# Antibody Fv substitutions against a Burkholderiaceae addiction module antidote protein

Target sequence: MNSTGQTYIDSLTAADREILSEGLCALLRERSVAYEIAAKVALAQGLAKPDVTDFGLPDILRLSRIL

Starting Fv: VH: QVQLVQSGAEVKKPGASVKVSCKAFGYTFTDHDTHWVRQAPGQGLEWVGWINPDSGRTNYAQKFQGRVTMTRDTSISTAYMELSRLRSDDTAVYYCARDNYDLLAIDIWGQGTMVTVSS VL: DIQMTQSPSSVSASVGDRVTIACRASESVGIMLNWYQQRPGKAPQLLIYAADNLHSGVPSRFSGSGSGTDFTLTINSLQPEDFATYYCQQISAKPFTFGGGTKLEIK

Structure prediction before any mutation:
């Protein structure tokens, strides 16, 4: 997140930031479950498991923490 | 040479406050959340909260809400944790720790600060 | 809060043994589960992130497995330096709770 992006986020209302934060937390949880399922299927097929970045987990976490 | 260096041990009486500092070296302080975790003697790890050093936003475990304040000074790459209305069961080693988003984990810990609360 | 239950609370084993430590979450945490090693008198250190990914510099005798609610840390061919307490931590939901720890003693 660059300083311009952080300035925009700071201009949002506290209520709006809370809604976005709760949405990102929900997305993180859903994508973590999706990763789990995908990893199980890949391993059952003898394939390498996917990377956590394929599901955006690091980025979702980072964004949830800047709000 | 990434490291977190914490302030020295403190001895406090019940009802007092303590403020622990945590200085970051070798990384961009504002790019990583700083967590605080405590450990009572002979006990396990307990998450206290975190601060986003860029925005100053905090999140505290409910158990500490109202007694803990986490702050930072970005000009000296230092995080602070203040715990008020101390009681004997607050006696613990207090760690600061760096969050690494790419690992989905805490990856660097300070050396710990012993806080002893006794009458 | 998500409760993290580790078992056993302590284990005594010999150099060369295989040791398995379990961690169970009270609700699904997906892969958002980390393992830490804490040697006596030292700060914790990251061993495994995202359930089964070895942190840089961690010996390959350590491995993690599991997802959802049930996770294991395995140490193959136990070494004297592995004498420590091991903690799991979930980061799926705040507060980011730790397990109660497993103390590994080398006999």
């Amino acid at each position: 997140m660059n300083s311009t992006g952080q300035t925009y986020i700071d201009s949002l209302t506290a209520a709006d930031r809370e809604i976005l934060s709760e949405g990102l937390c929900a997305l993180l949880r859903e994508r973590s479950v999706a990763y789990e399922i995908a990893a199980k299927v890949a391993l059952a097929q003898g394939l390498a498991k996917p990377d956590v970045t394929d599901f955006g987990l690091p980025d979702i976490l980072r964004l949830s923490r800047i709000l | 040479q990434v490291q977190l260096v914490q302030s020295g041990a403190e001895v406090k009486k019940p009802g007092a406050s303590v403020k622990v500092s945590c200085k970051a070296f070798g990384y961009t302080f504002t790019d990583h959340d700083t967590h605080w975790v405590r450990q009572a003697p002979g006990q396990g790890l307990e998450w206290v909260g975190w601060i986003n050093p860029d925005s100053g936003r905090t999140n505290y475990a409910q158990k500490f809400q109202g007694r803990v304040t986490m702050t930072r000074d970005t000009s000296i790459s230092t995080a602070y944790m203040e715990l008020s209305r101390l009681r004997s069961d607050d006696t613990a080693v207090y760690y600061c720790a760096r969050d690494n988003y790419d690992l989905l984990a805490i990856d660097i810990w300070g050396q710990g600060t012993m806080v002893t609360v006794s009458s | 809060d998500i409760q993290m239950t580790q078992s056993p609370s302590s284990v005594s084993a010999s150099v060369g043994d295989r040791v398995t430590i379990a961690c169970r979450a009270s609700e699904s945490v997906g892969i958002m589960l980390n393992w830490y090693q804490q040697r006596p008198g030292k700060a914790p250190q990251l061993l495994i992130y995202a359930a089964d990914n070895l942190h840089s510099g961690v010996p390959s005798r350590f491995s993690g497995s599991g997802s959802g609610t049930d996770f294991t840390l395995t140490i193959n061919s136990l070494q004297p330096e592995d004498f420590a307490t091991y903690y799991c931590q979930q980061i799926s939901a705040k507060p980011f709770t730790f397990g109660g720890g497993t103390k590994l003693e080398i006999k």

The site on the antidote protein is mostly helical. VH surrounds target R65 and reaches a nonpolar patch at V52, L57 and P58, while VL lies along L28 to E36. Binder residues are marked VH or VL, and unmarked residues are the target's. Numbering is sequential along each chain.

All structures and binding effects here are computed, not measured. Each mutant is made from, and compared with, the parent, meaning the best design so far.

1. VH D99Y with VL M32Q makes the modelled interaction much weaker. In the parent, VH D99 forms a salt bridge with R65 and VL M32 rests against L28 and S32. The mutant cannot be placed reliably, so the cost could come from losing the charge pair, putting an amide beside a leucine, or both.

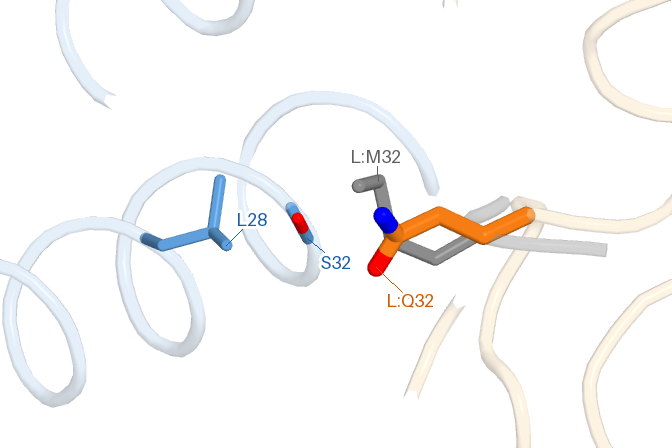
VL M32Q beside target L28 and S32, with the old side chain gray, the new one orange and target residues blue. Dashes in these pictures mark polar contacts in a single prediction; some don't hold up in repeat predictions, and the text doesn't count them.

2. VL N53E is predicted to be harmless, with no gain. The asparagine only grazes K49, whereas the glutamate forms a salt bridge with it, and VH L104 picks up L61. VL D52 already pairs with K49, so another acid may add little. The parent stays.

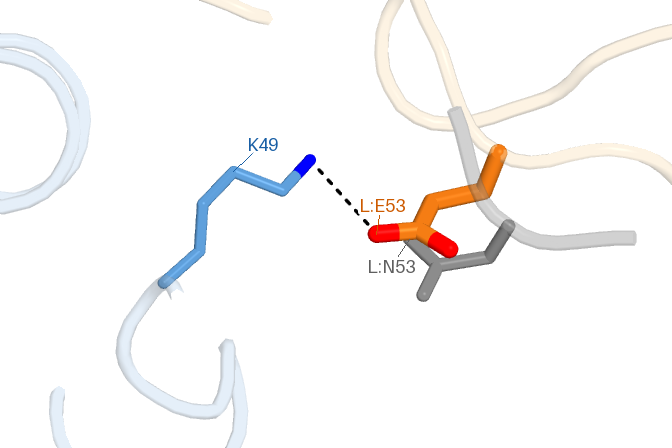
VL N53E beside target K49.

3. VH Y101V leaves the modelled interaction about as it was. Valine lies against L61, R62 and R65 just as tyrosine does, suggesting that this CDR-H3 position needs neither the ring nor its hydroxyl. Tyrosine is retained.

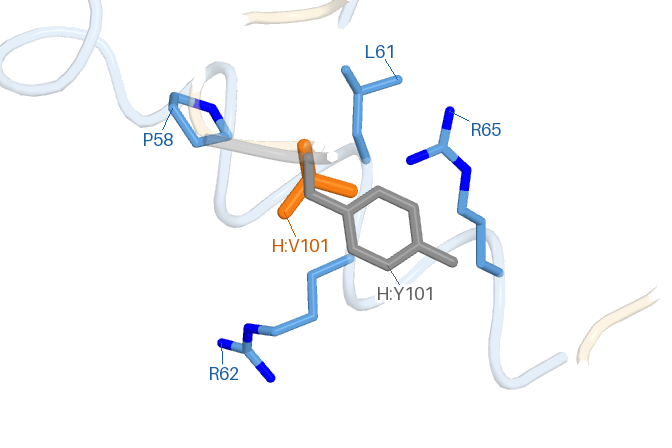
VH Y101V among target P58, L61, R62 and R65.

4. VH R57N is predicted to be neutral and is not kept. The arginine pairs with D10, leans on R17 and L67, and hydrogen-bonds to the backbone of I66 and L67. Asparagine merely brushes I66. Repulsion between the arginine and R17 may offset what those contacts provide.

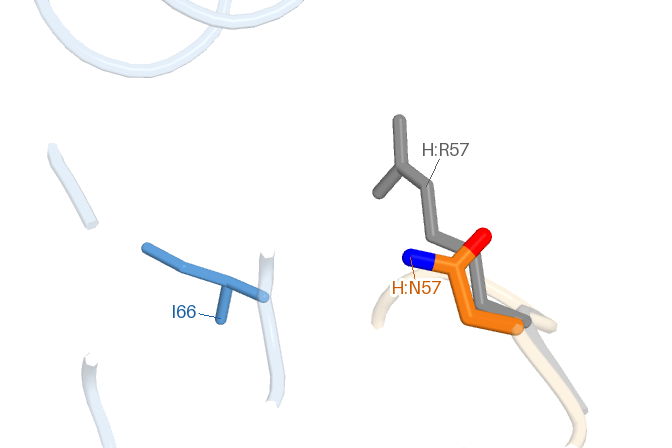
VH R57N near target I66, with the old binder superposed on the new pose.

5. VH Y101E with VL M32N is predicted to be very harmful. The parent's tyrosine covers L61, R62 and R65, and its methionine meets L28 and S32, but the mutant has no dependable pose. Both substitutions put polar groups where target leucines were covered, a plausible cost that cannot be assigned to either alone.

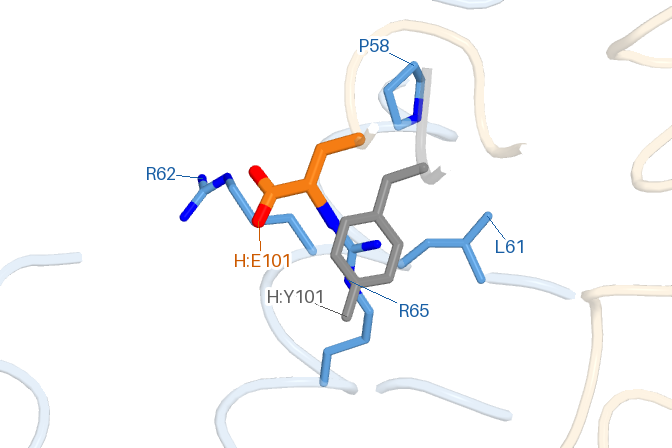
VH Y101E among target P58, L61, R62 and R65.

6. With VH D33T and VL G30T, the modelled interaction gets much stronger. VH T33 gives up the aspartate's salt bridge but still sits against R65. VL T30 settles onto S32, where glycine only skimmed S32 and E36. Elsewhere, VH S55 meets Q6 and VL F96 meets R65. The small branched side chains may improve the fit, though their separate shares are unknown. This mutant becomes the parent.

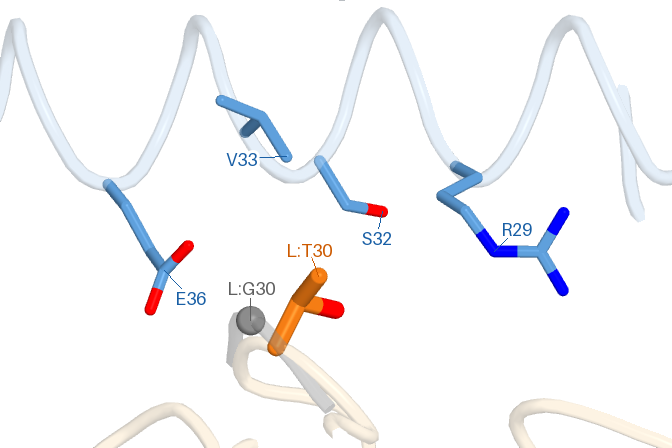
VL G30T beside target R29, S32, V33 and E36.

7. VH R57S makes little predicted difference. Serine trades the D10 salt bridge and the contacts with R17 and L67 for a hydrogen bond to the L67 backbone, while VL T30 gains V33. The arginine again looks dispensable, although the parent keeps it.

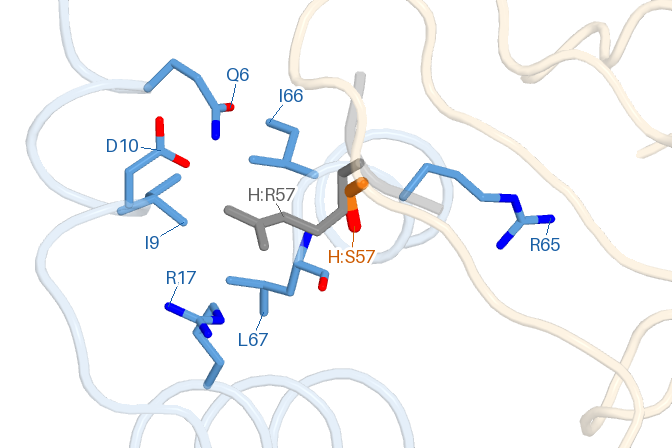
VH R57S near target D10, R17, I66 and L67.

8. VL I31D with VL N53T greatly weakens the modelled interaction. In the parent, VL I31 lies against Y35 and VL N53 hardly reaches K49. No trustworthy pose emerges for the mutant. Replacing a hydrophobic contact with a charge is a likely cause, but neither substitution is tested alone.

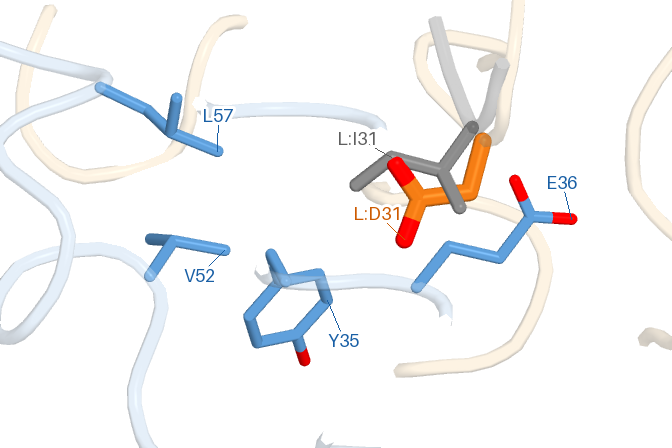
VL I31D among target Y35, E36, V52 and L57.

9. VH W50E is predicted to be very harmful. Tryptophan presses against R65, while glutamate scarcely reaches it despite the complementary charge. A broad aromatic face appears to support this arginine in a way that an acid here cannot.

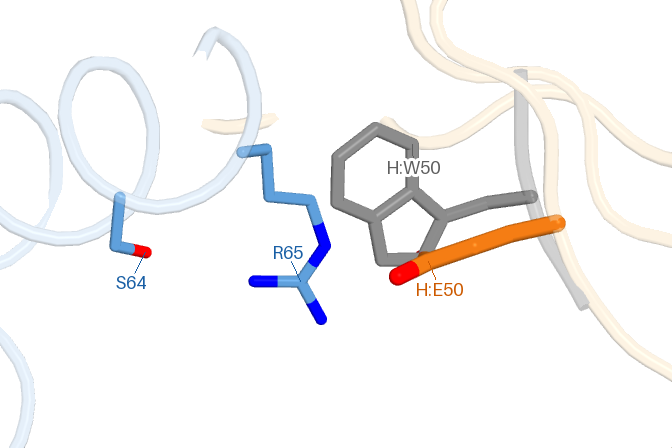
VH W50E beside target S64 and R65.

10. VH N52F is predicted to be harmless but no better. A hydrogen bond to the R65 backbone gives way to ring contact with I66, apparently an even exchange of polar for nonpolar contact. The parent is unchanged.

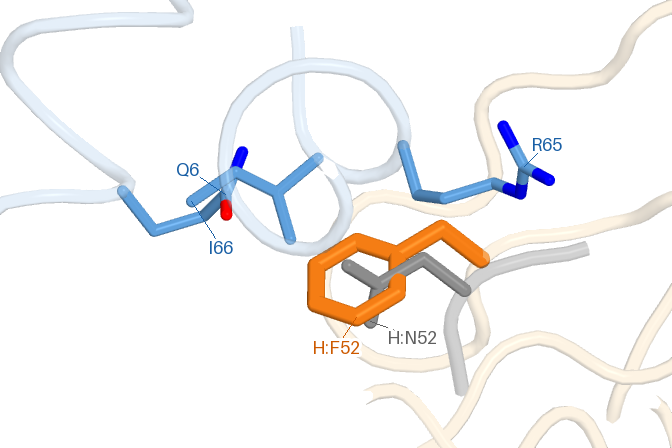
VH N52F near target Q6, R65 and I66.

11. With VH T33Y and VH L104Y, the modelled interaction gets far weaker. The parent's threonine adjoins R65, and its leucine nestles among V52, L57, P58 and L61. Tyrosine could crowd either site, but the mutant's pose is too uncertain to tell.

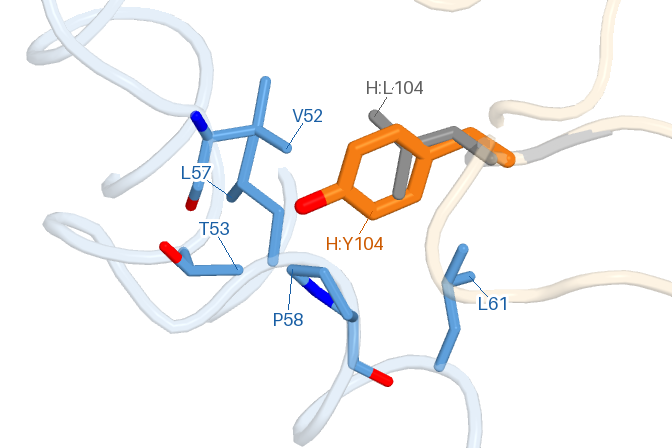
VH L104Y among target V52, L57, P58 and L61, with the mutant superposed on the parent's pose.

12. VH T33W with VH R57K is predicted to do substantial harm. Tryptophan maintains contact with R65, but lysine loses the D10 salt bridge and only grazes L67. The contacts of VH S55 with Q6 and VL F96 with R65 also disappear. Since VH position 57 tolerates asparagine and serine, bulk at VH position 33 is the likelier cause, though it is not isolated.

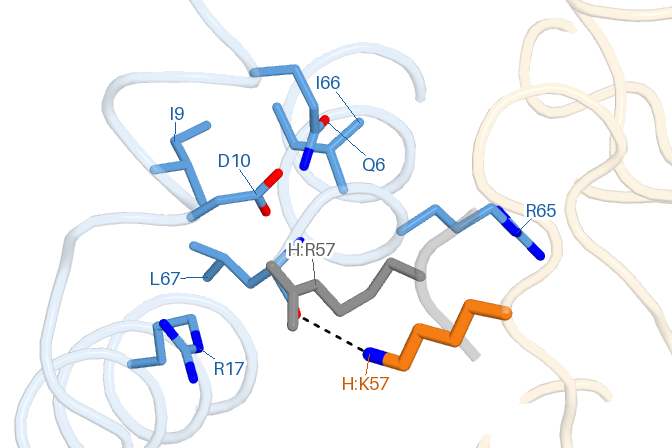
VH R57K near target D10, R17, I66 and L67.

13. Combining VH W50Q, VH D102Y and VL T30Y makes the modelled interaction much weaker. The glutamine loses R65 and finds no lasting partner. VH Y102 stays marginal, near P58 and R62 instead of V52 and P58, while VL Y30 extends from S32 to R29 and V33. VH D99 gains packing against R65, but VH T33 loses it, VH S55 leaves Q6 and VH Y101 leaves L61. Losing the tryptophan may account for much of the harm, as in mutant 9.

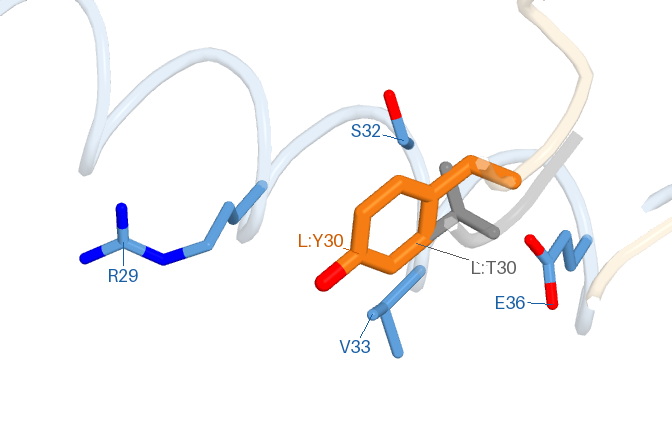
VL T30Y beside target R29, S32, V33 and E36.

14. VH Y101D with VL F96E leaves predicted binding about level. The aspartate keeps R62 but lets go of P58, L61 and R65. The glutamate replaces ring contact with a salt bridge to R65, and VL T30 gains V33. Gains and losses may cancel, and neither substitution is carried forward.

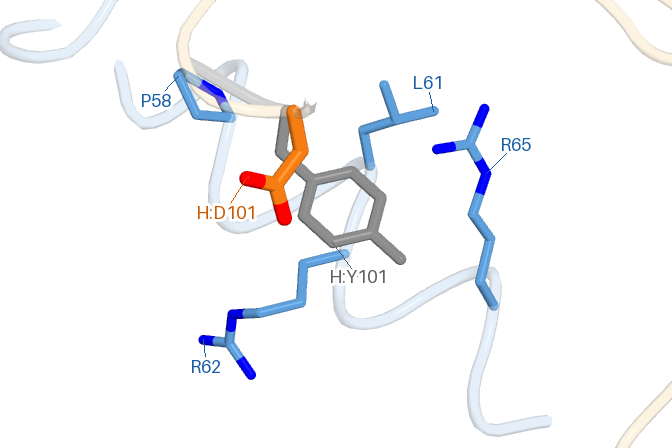
VH Y101D among target P58, L61, R62 and R65.

15. VH D99E is predicted to be helpful and joins the parent. Both acids form a salt bridge with R65, so glutamate's extra methylene may let the charges meet in a better geometry. VL M32 also gains contact with L61.

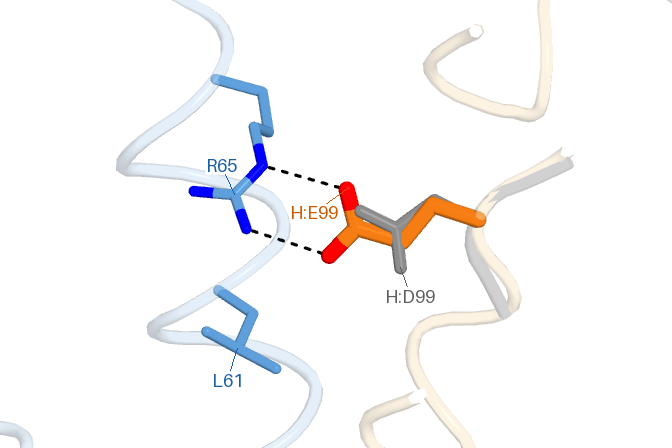
VH D99E beside target L61 and R65.

16. With VH S55V, VL M32L and VL S92M, the modelled interaction gets stronger. VH V55 lies against I66, where serine met Q6. VL L32 keeps L28 and exchanges L61 for S32. VL M92 rests on L28 and R29, where serine only brushed C25 and L28. Hydrogen bonds also form between VH R57 and the I66 backbone, and between the VL S28 backbone and R29. Better nonpolar cover of L28 and I66 may explain the joint gain, and all three substitutions are kept.

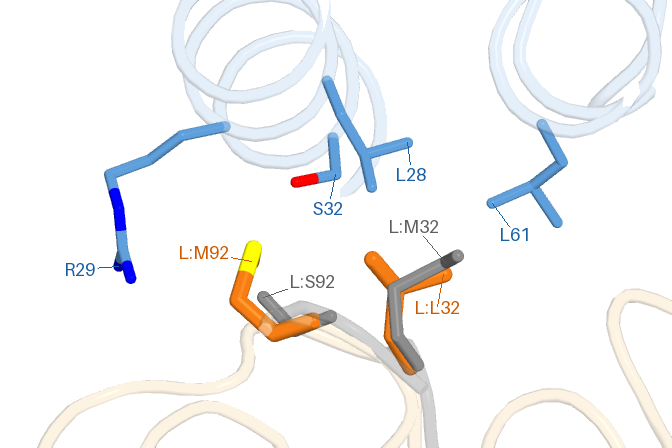
VL M32L and VL S92M among target L28, R29, S32 and L61.

The best design overall is mutant 16, which carries VH D33T, VH S55V, VH D99E, VL G30T, VL M32L and VL S92M. Its interface is confidently modelled, and its predicted interaction is far stronger than that of the starting Fv.

Final Fv: VH: QVQLVQSGAEVKKPGASVKVSCKAFGYTFTDHTTHWVRQAPGQGLEWVGWINPDVGRTNYAQKFQGRVTMTRDTSISTAYMELSRLRSDDTAVYYCARENYDLLAIDIWGQGTMVTVSS VL: DIQMTQSPSSVSASVGDRVTIACRASESVTILLNWYQQRPGKAPQLLIYAADNLHSGVPSRFSGSGSGTDFTLTINSLQPEDFATYYCQQIMAKPFTFGGGTKLEIK

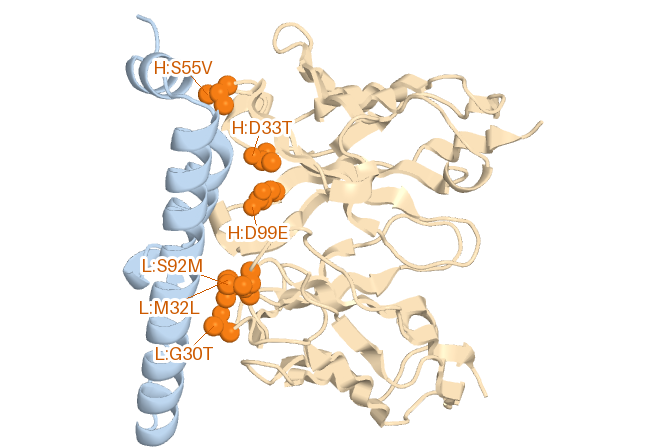
The whole final complex, with the target pale blue, the binder pale orange and side chains that differ from the start as orange spheres.

The predictions favor a binder that encloses R65 with an aromatic face at VH W50, a small side chain at VH T33 and an acid at VH position 99, preferably glutamate. They also favor aliphatic side chains on the target's hydrophobic surfaces: VL L32 and VL M92 on L28, VL I31 on Y35, VH V55 on I66, and VH L104 among V52, L57, P58 and L61. A compact VL T30 suits S32 and V33. Apart from VH positions 50 and 99, these preferences are inferred from combined substitutions.

The predictions argue against removing the VH W50 ring and, less certainly, against large aromatics at VH positions 33, 99 and 104 or polar residues at VL positions 31 and 32. VH positions 52, 57 and 101 allow some variety, and the outlying salt bridges from VH R57 to D10 and VL E53 to K49 bring little predicted benefit.